Substitutions in a minibinder against an Enterococcus macro domain protein

The starting design, a 75-residue minibinder, sat mainly against loops of the target, a macro domain-containing protein from Enterococcus.

Target sequence: MINIILGDITKLAFHVDAIVNAANAQLIPGGGVDGAINRAAGPELGKAMAQIGGTPTGTAVITPAYKLNAEYVIHTVGPIYRDGKHGEEAQLYAAYEAVFALAHEKGIHSLATPIISAGVYHYPKEEAARILYEVASRKENEDLQVNIVVIRESWLPIFEKLKE

Starting design: MAEGFFTLKDRRFRVFVLADAEPEVSYEDGAAVVRFDGKRLRLTLTEDGVLQPRFLDPSVNPEEDLYDVTRLPPR

The binder's seventh strand, from Y67 to R71, ran along target N24, Q26, G30, G31 and Y121. In the preceding loop, binder E63 lay near target D8, E64 formed a salt bridge with target R152, and D65 hydrogen-bonded to the backbone of target V120. Binder M1, F16 and L18 covered a hydrophobic patch formed by target I80 and V120.

Nothing here was measured; every structure and outcome was computed. Each variant was compared with its parent, the best design up to that point.

Variant 1. For the M1K/Y67D variant, the predicted strength of binding shrank sharply. M1 had rested on target I80 and V120, and Y67 on target G30 and G31. The variant could not be placed reliably, so its contacts were unknown. Charge may have suited either uncharged surface poorly. The parent was kept.

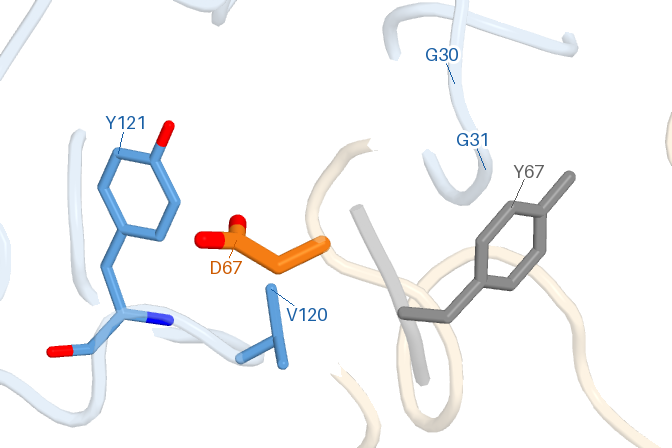
Y67D laid onto the parent's pose near target G30, G31, V120 and Y121, with the old side chain gray, the new one orange and target residues blue. These views use one predicted model apiece and draw its polar contacts as dashes; the text goes by what most predictions agree on, which may be fewer bonds.

Variant 2. With F16D and R71F, the binder was predicted to grip the target far worse, and both were dropped. No dependable pose emerged. F16 had leaned on target I80, a poor partner for a carboxylate. R71 had bonded to target Q26 through its backbone, which phenylalanine could also do, so F16D was the likelier cause.

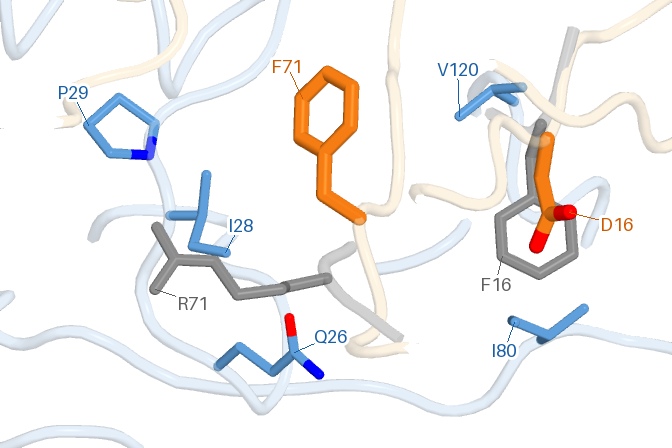
R71F and F16D laid onto the parent's pose near target Q26, I28, P29, I80 and V120.

Variant 3. For this binder, E63T with V69Q was predicted to hinder binding severely. E63 had sat against the like charge of target D8, and the V69 backbone had bonded to target N24. Removing a repulsion should have been favorable, but the pose became uncertain and the contacts offered no explanation. Neither substitution was kept.

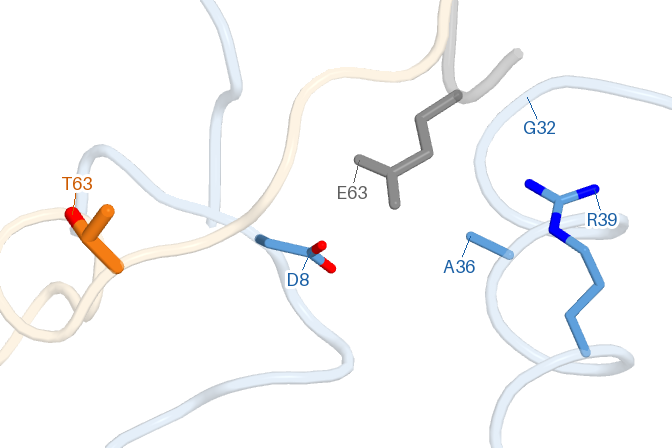
E63T laid onto the parent's pose near target D8, G32, A36 and R39.

Variant 4. For the V50I variant, the computed strength of binding stayed about the same. V50, in the sixth strand, had no consistent contact, and the longer isoleucine only grazed target helix residues G46 and A50, apparently too lightly to matter. The parent stood.

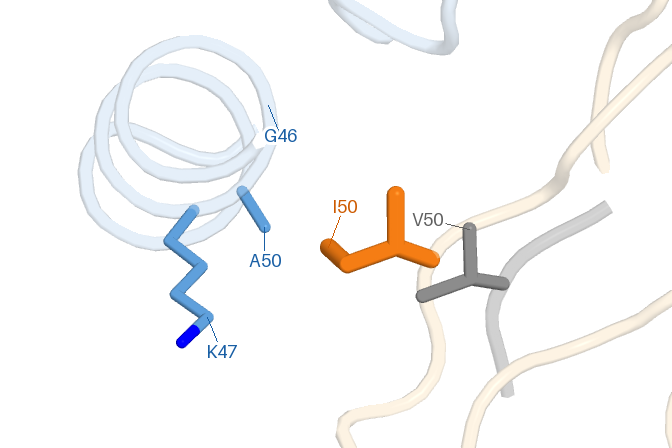
V50I with target G46, K47 and A50.

Variant 5. With T70F, the modelled binder gripped the target better and became the parent. Threonine had touched target Q26, whereas phenylalanine reached target N24 as well. A flat ring can lie against side-chain amides, and the broader coverage probably supplied the gain.

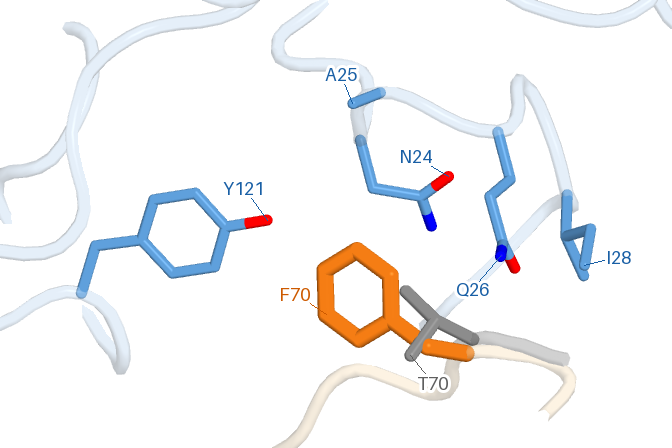
T70F with target N24, A25, Q26, I28 and Y121.

Variant 6. For this binder, D65Y was predicted to hinder binding greatly and was discarded. D65 had nestled against target G119 and V120, bonding to the V120 backbone through both its side chain and its own backbone. Tyrosine left no trustworthy pose. A small carboxylate suits exposed backbone NH groups, and a bulky ring probably could not take its place.

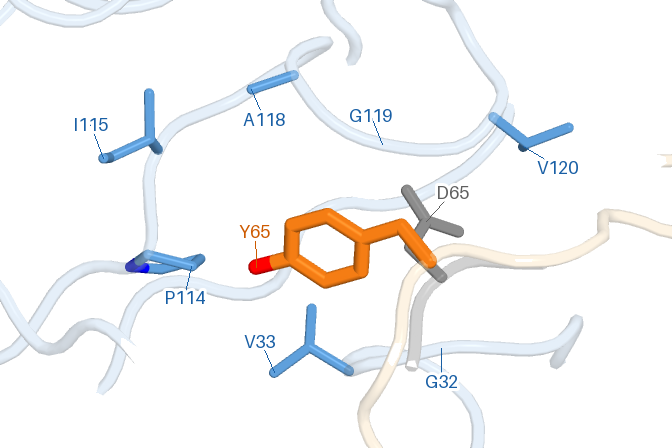
D65Y with target G32, V33, A118, G119 and V120.

Variant 7. For the P53Q variant, the predicted strength of binding grew. Proline, in the sixth strand, had made no lasting contact. Glutamine hydrogen-bonded to the backbone of target P29 and lay against target G30, suggesting that a long polar side chain could exploit this loop's accessible main chain. P53Q was carried forward.

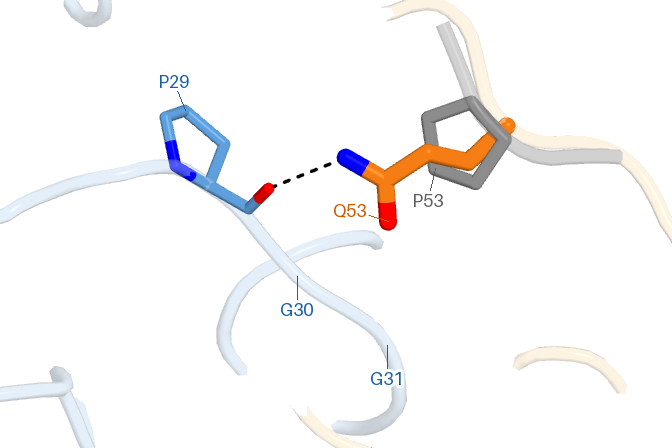
P53Q with target P29, G30 and G31.

Variant 8. With L18D and E64D, the binder was predicted to grip far worse. Position 18 gave up target V120 and only brushed target H122. D64 kept the salt bridge to target R152 but no longer reached target I151. Elsewhere, M1 and F16 left target I80, and D65 lost its backbone-to-backbone bond with target V120. New contacts from L51 to target I28 and from Y67 to target G30 and G31 apparently did not compensate. The parent was retained.

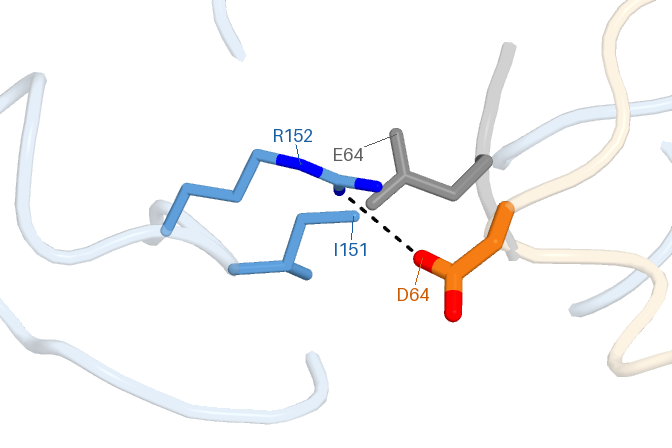
E64D with target I151 and R152.

Variant 9. For this binder, L51P hindered predicted binding and was not adopted. Leucine, in the sixth strand, had made no regular contact. Proline met target I28, and E64 gained a backbone bond to target G32, so the contacts did not explain the decline.

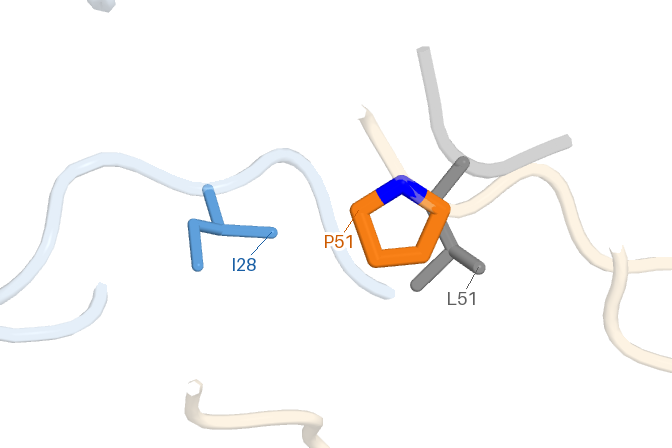
L51P with target I28.

Variant 10. For the F70Y variant, the computed strength of binding shrank sharply. The ring still covered target N24 and Q26 and added a hydrogen bond to target Y121, while the E64 backbone bonded to target G32. The hydroxyl may have cost more to bury than it returned, though the contacts showed no defect. F70 stayed.

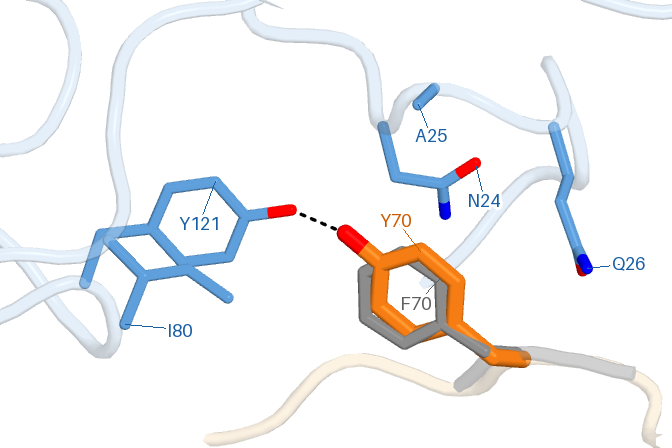
F70Y with target N24, A25, Q26, I80 and Y121.

Variant 11. With P62K, D68N and R71Y, the binder was predicted to grip much worse, and all were dropped. P62 and R71 had made backbone bonds to target G32 and Q26, respectively, while D68 had hydrogen-bonded to target N24 and Y121. No reliable pose remained. Asparagine swaps an acceptor for a donor and may have upset that pairing, but its effect was not isolated.

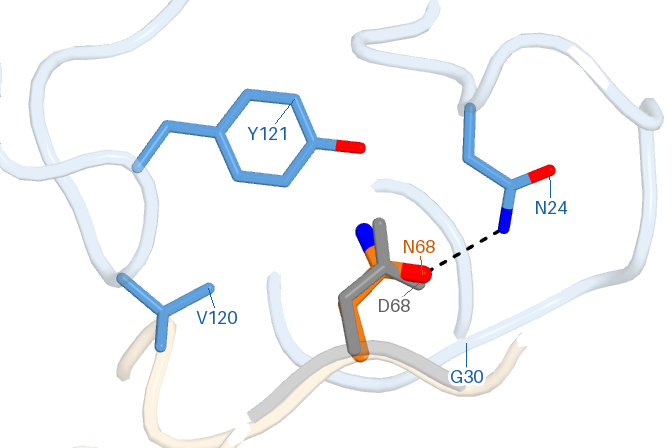
D68N with target N24, G30, V120 and Y121.

Variant 12. For this binder, V17F with D68Q was predicted to hinder binding severely, and the pose was unresolved. V17, in the second strand, had only skimmed target V120. A ring there might have crowded the fold, or the longer, neutral Q68 might have missed the bonds to target N24 and Y121. The parent stood.

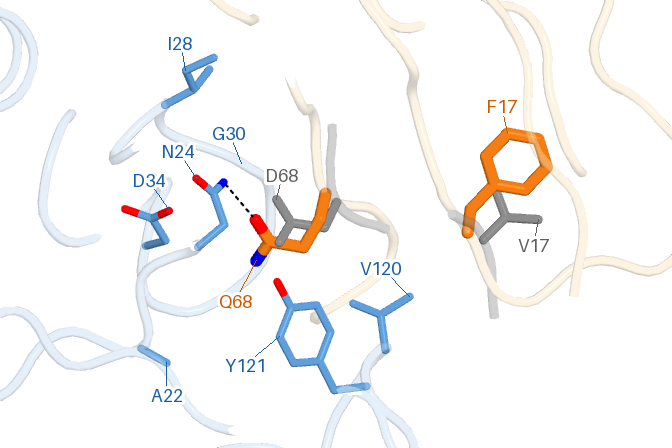
D68Q and V17F with target N24, I28, G30, D34, V120 and Y121.

Variant 13. For the V69I variant, the predicted strength of binding shrank. Both residues made the same backbone bond to target N24, leaving the loss unexplained. V69 remained in the parent.

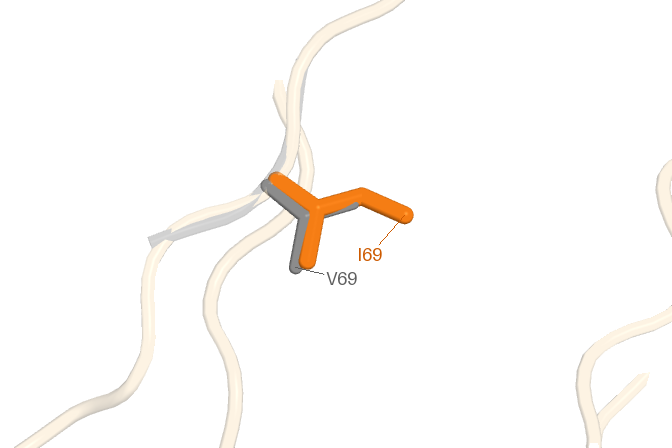
V69I, with no target residue close enough to be drawn.

Variant 14. With L18N and D68F, the modelled binder gripped far worse and had no credible pose. L18 had rested on target V120. Phenylalanine could not reproduce the side-chain hydrogen bonds from D68 to target N24 and Y121, a plausible cause, although L18N may have contributed. Both were discarded.

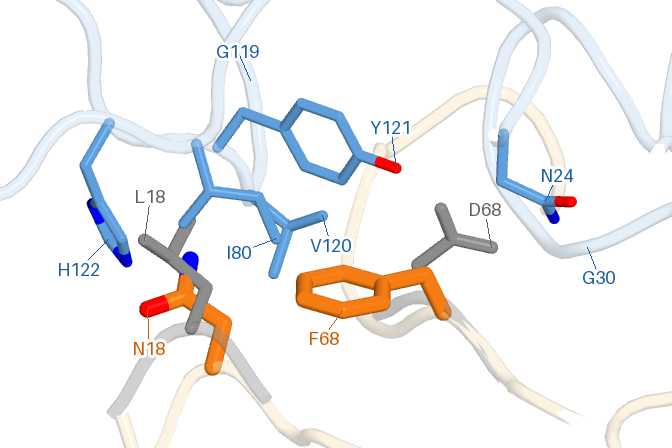
D68F and L18N with target N24, I80, V120, Y121 and H122.

Variant 15. For this binder, F16P was predicted to hinder binding greatly, and its placement was uncertain. Proline removed the ring that had met target I80, along with a backbone NH in the second strand, so it may have damaged both interface and fold. The parent was kept.

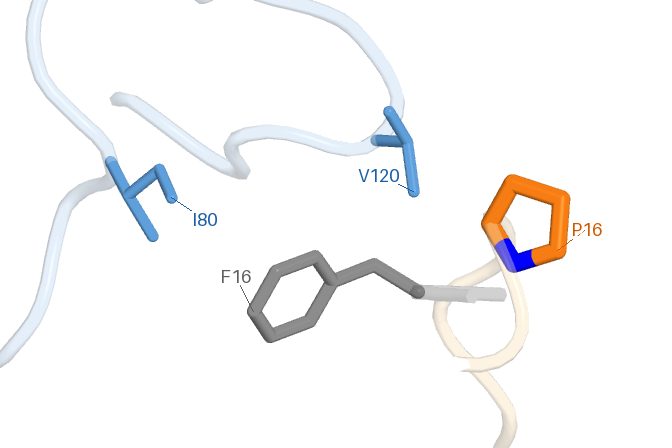
F16P laid onto the parent's pose near target I80 and V120.

Variant 16. For the F16L/Y67F variant, the predicted strength of binding grew. L16 touched target I80 more lightly than F16 had and brushed target V120. F67 stayed on target G30 and G31, where glycines let a ring approach closely, and gained a backbone bond to G31. Q53 traded its packing against target G30 for a bond to that residue's backbone, E63 reached target I151, and D68 neared the like charge of target D34. Neither substitution could be credited alone, and both were carried forward.

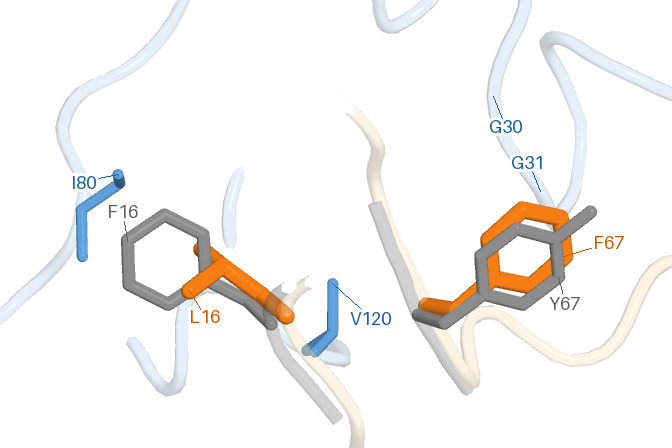
Y67F and F16L with target G30, G31, I80 and V120.

Variant 17. With L18D and E63L, the binder was predicted to grip better and became the parent. D18 exchanged contact with target V120 for a hydrogen bond to target H122. L63 lost target A36 but kept target D8 and I151, without the repulsion from D8. Either change could have helped. The result suggested that the loss in variant 8 had come from E64D or from that parent's context.

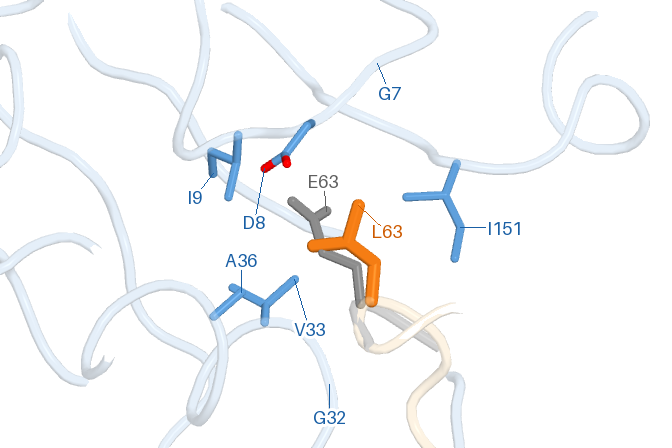
E63L with target D8, I9, G32, A36 and I151.

Variant 18. For this binder, V50I, L51P and V69I together helped predicted binding, and all were kept. By now the parent's V50 touched target G46 and K47, and isoleucine added target P29. Positions 51 and 69 met target I28 both before and after, and the backbone bond from 69 to target N24 persisted. None had helped singly in earlier parents, so the gain probably depended on their combination or on the intervening substitutions.

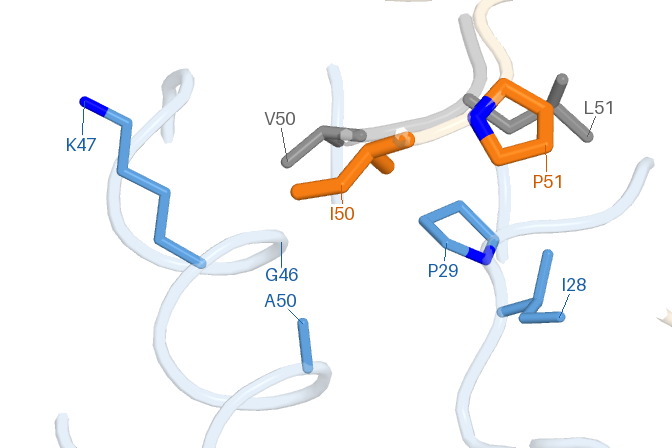
V50I and L51P with target I28, P29, G46, K47 and A50.

Variant 19. For the Q53P/I69V/F70V variant, the computed strength of binding shrank. P53 lost the bond to target G30, only skimming it and target P29 and R39. V69 kept target I28 but lost the bond to target N24, and V70 left N24 and just grazed target Q26. M1 shifted from target I80 to V120, and L16 left target V120 and Y121. The thinner contacts fitted the decline, and the parent was retained.

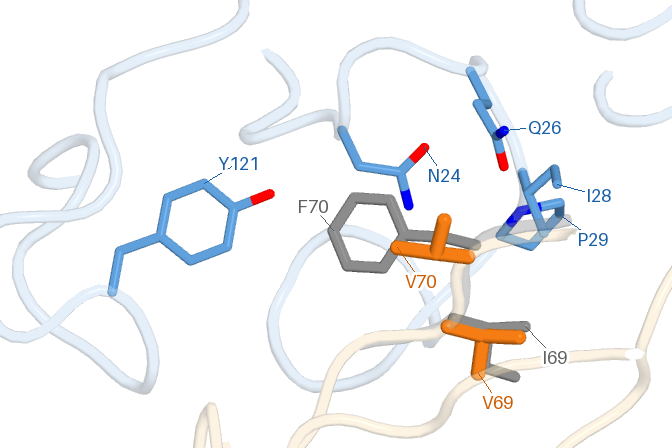
I69V and F70V with target N24, Q26, I28, P29 and Y121.

The best design was variant 18, carrying F16L, L18D, V50I, L51P, P53Q, E63L, Y67F, V69I and T70F. Its interface was modelled with confidence, and it was predicted to bind far better than the start.

Final design: MAEGFFTLKDRRFRVLVDADAEPEVSYEDGAAVVRFDGKRLRLTLTEDGIPQQRFLDPSVNPLEDLFDIFRLPPR

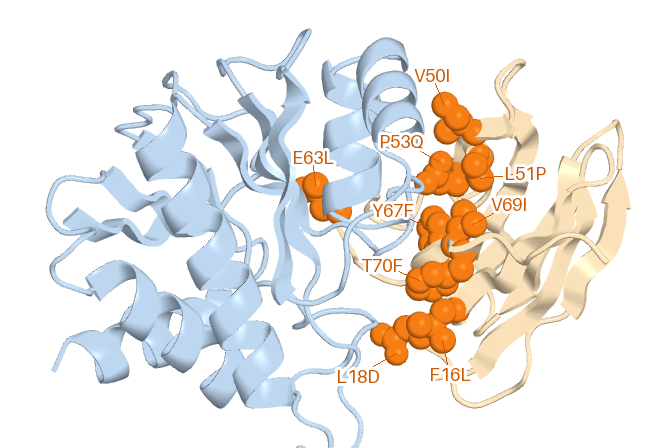
The final complex, with the target pale blue, the binder pale orange and side chains that differ from the start as orange spheres.

The predictions favored a binder strand bonded through its backbone to target G31, N24 and Q26, with phenylalanine at 67 over the target glycines and at 70 over N24 and Q26. They favored keeping binder D65 at the target V120 backbone, D68 at target N24 and Y121, and E64 at target R152, although only D65 was tested alone. Glutamine at 53 suited the backbone of target P29 and G30.

Around this core, the favored binder residues, mostly judged in combination, were nonpolar: M1 and L16 by target I80 and V120, L63 by target D8 and I151, and I50, P51 and I69 by target I28 and P29. Binder D18 supplied a polar partner for target H122. The predictions argued against tyrosine at binder 65 or 70 and proline at 16 and, less directly, against charge at 1, 16 or 67, shortening E64 or replacing D68.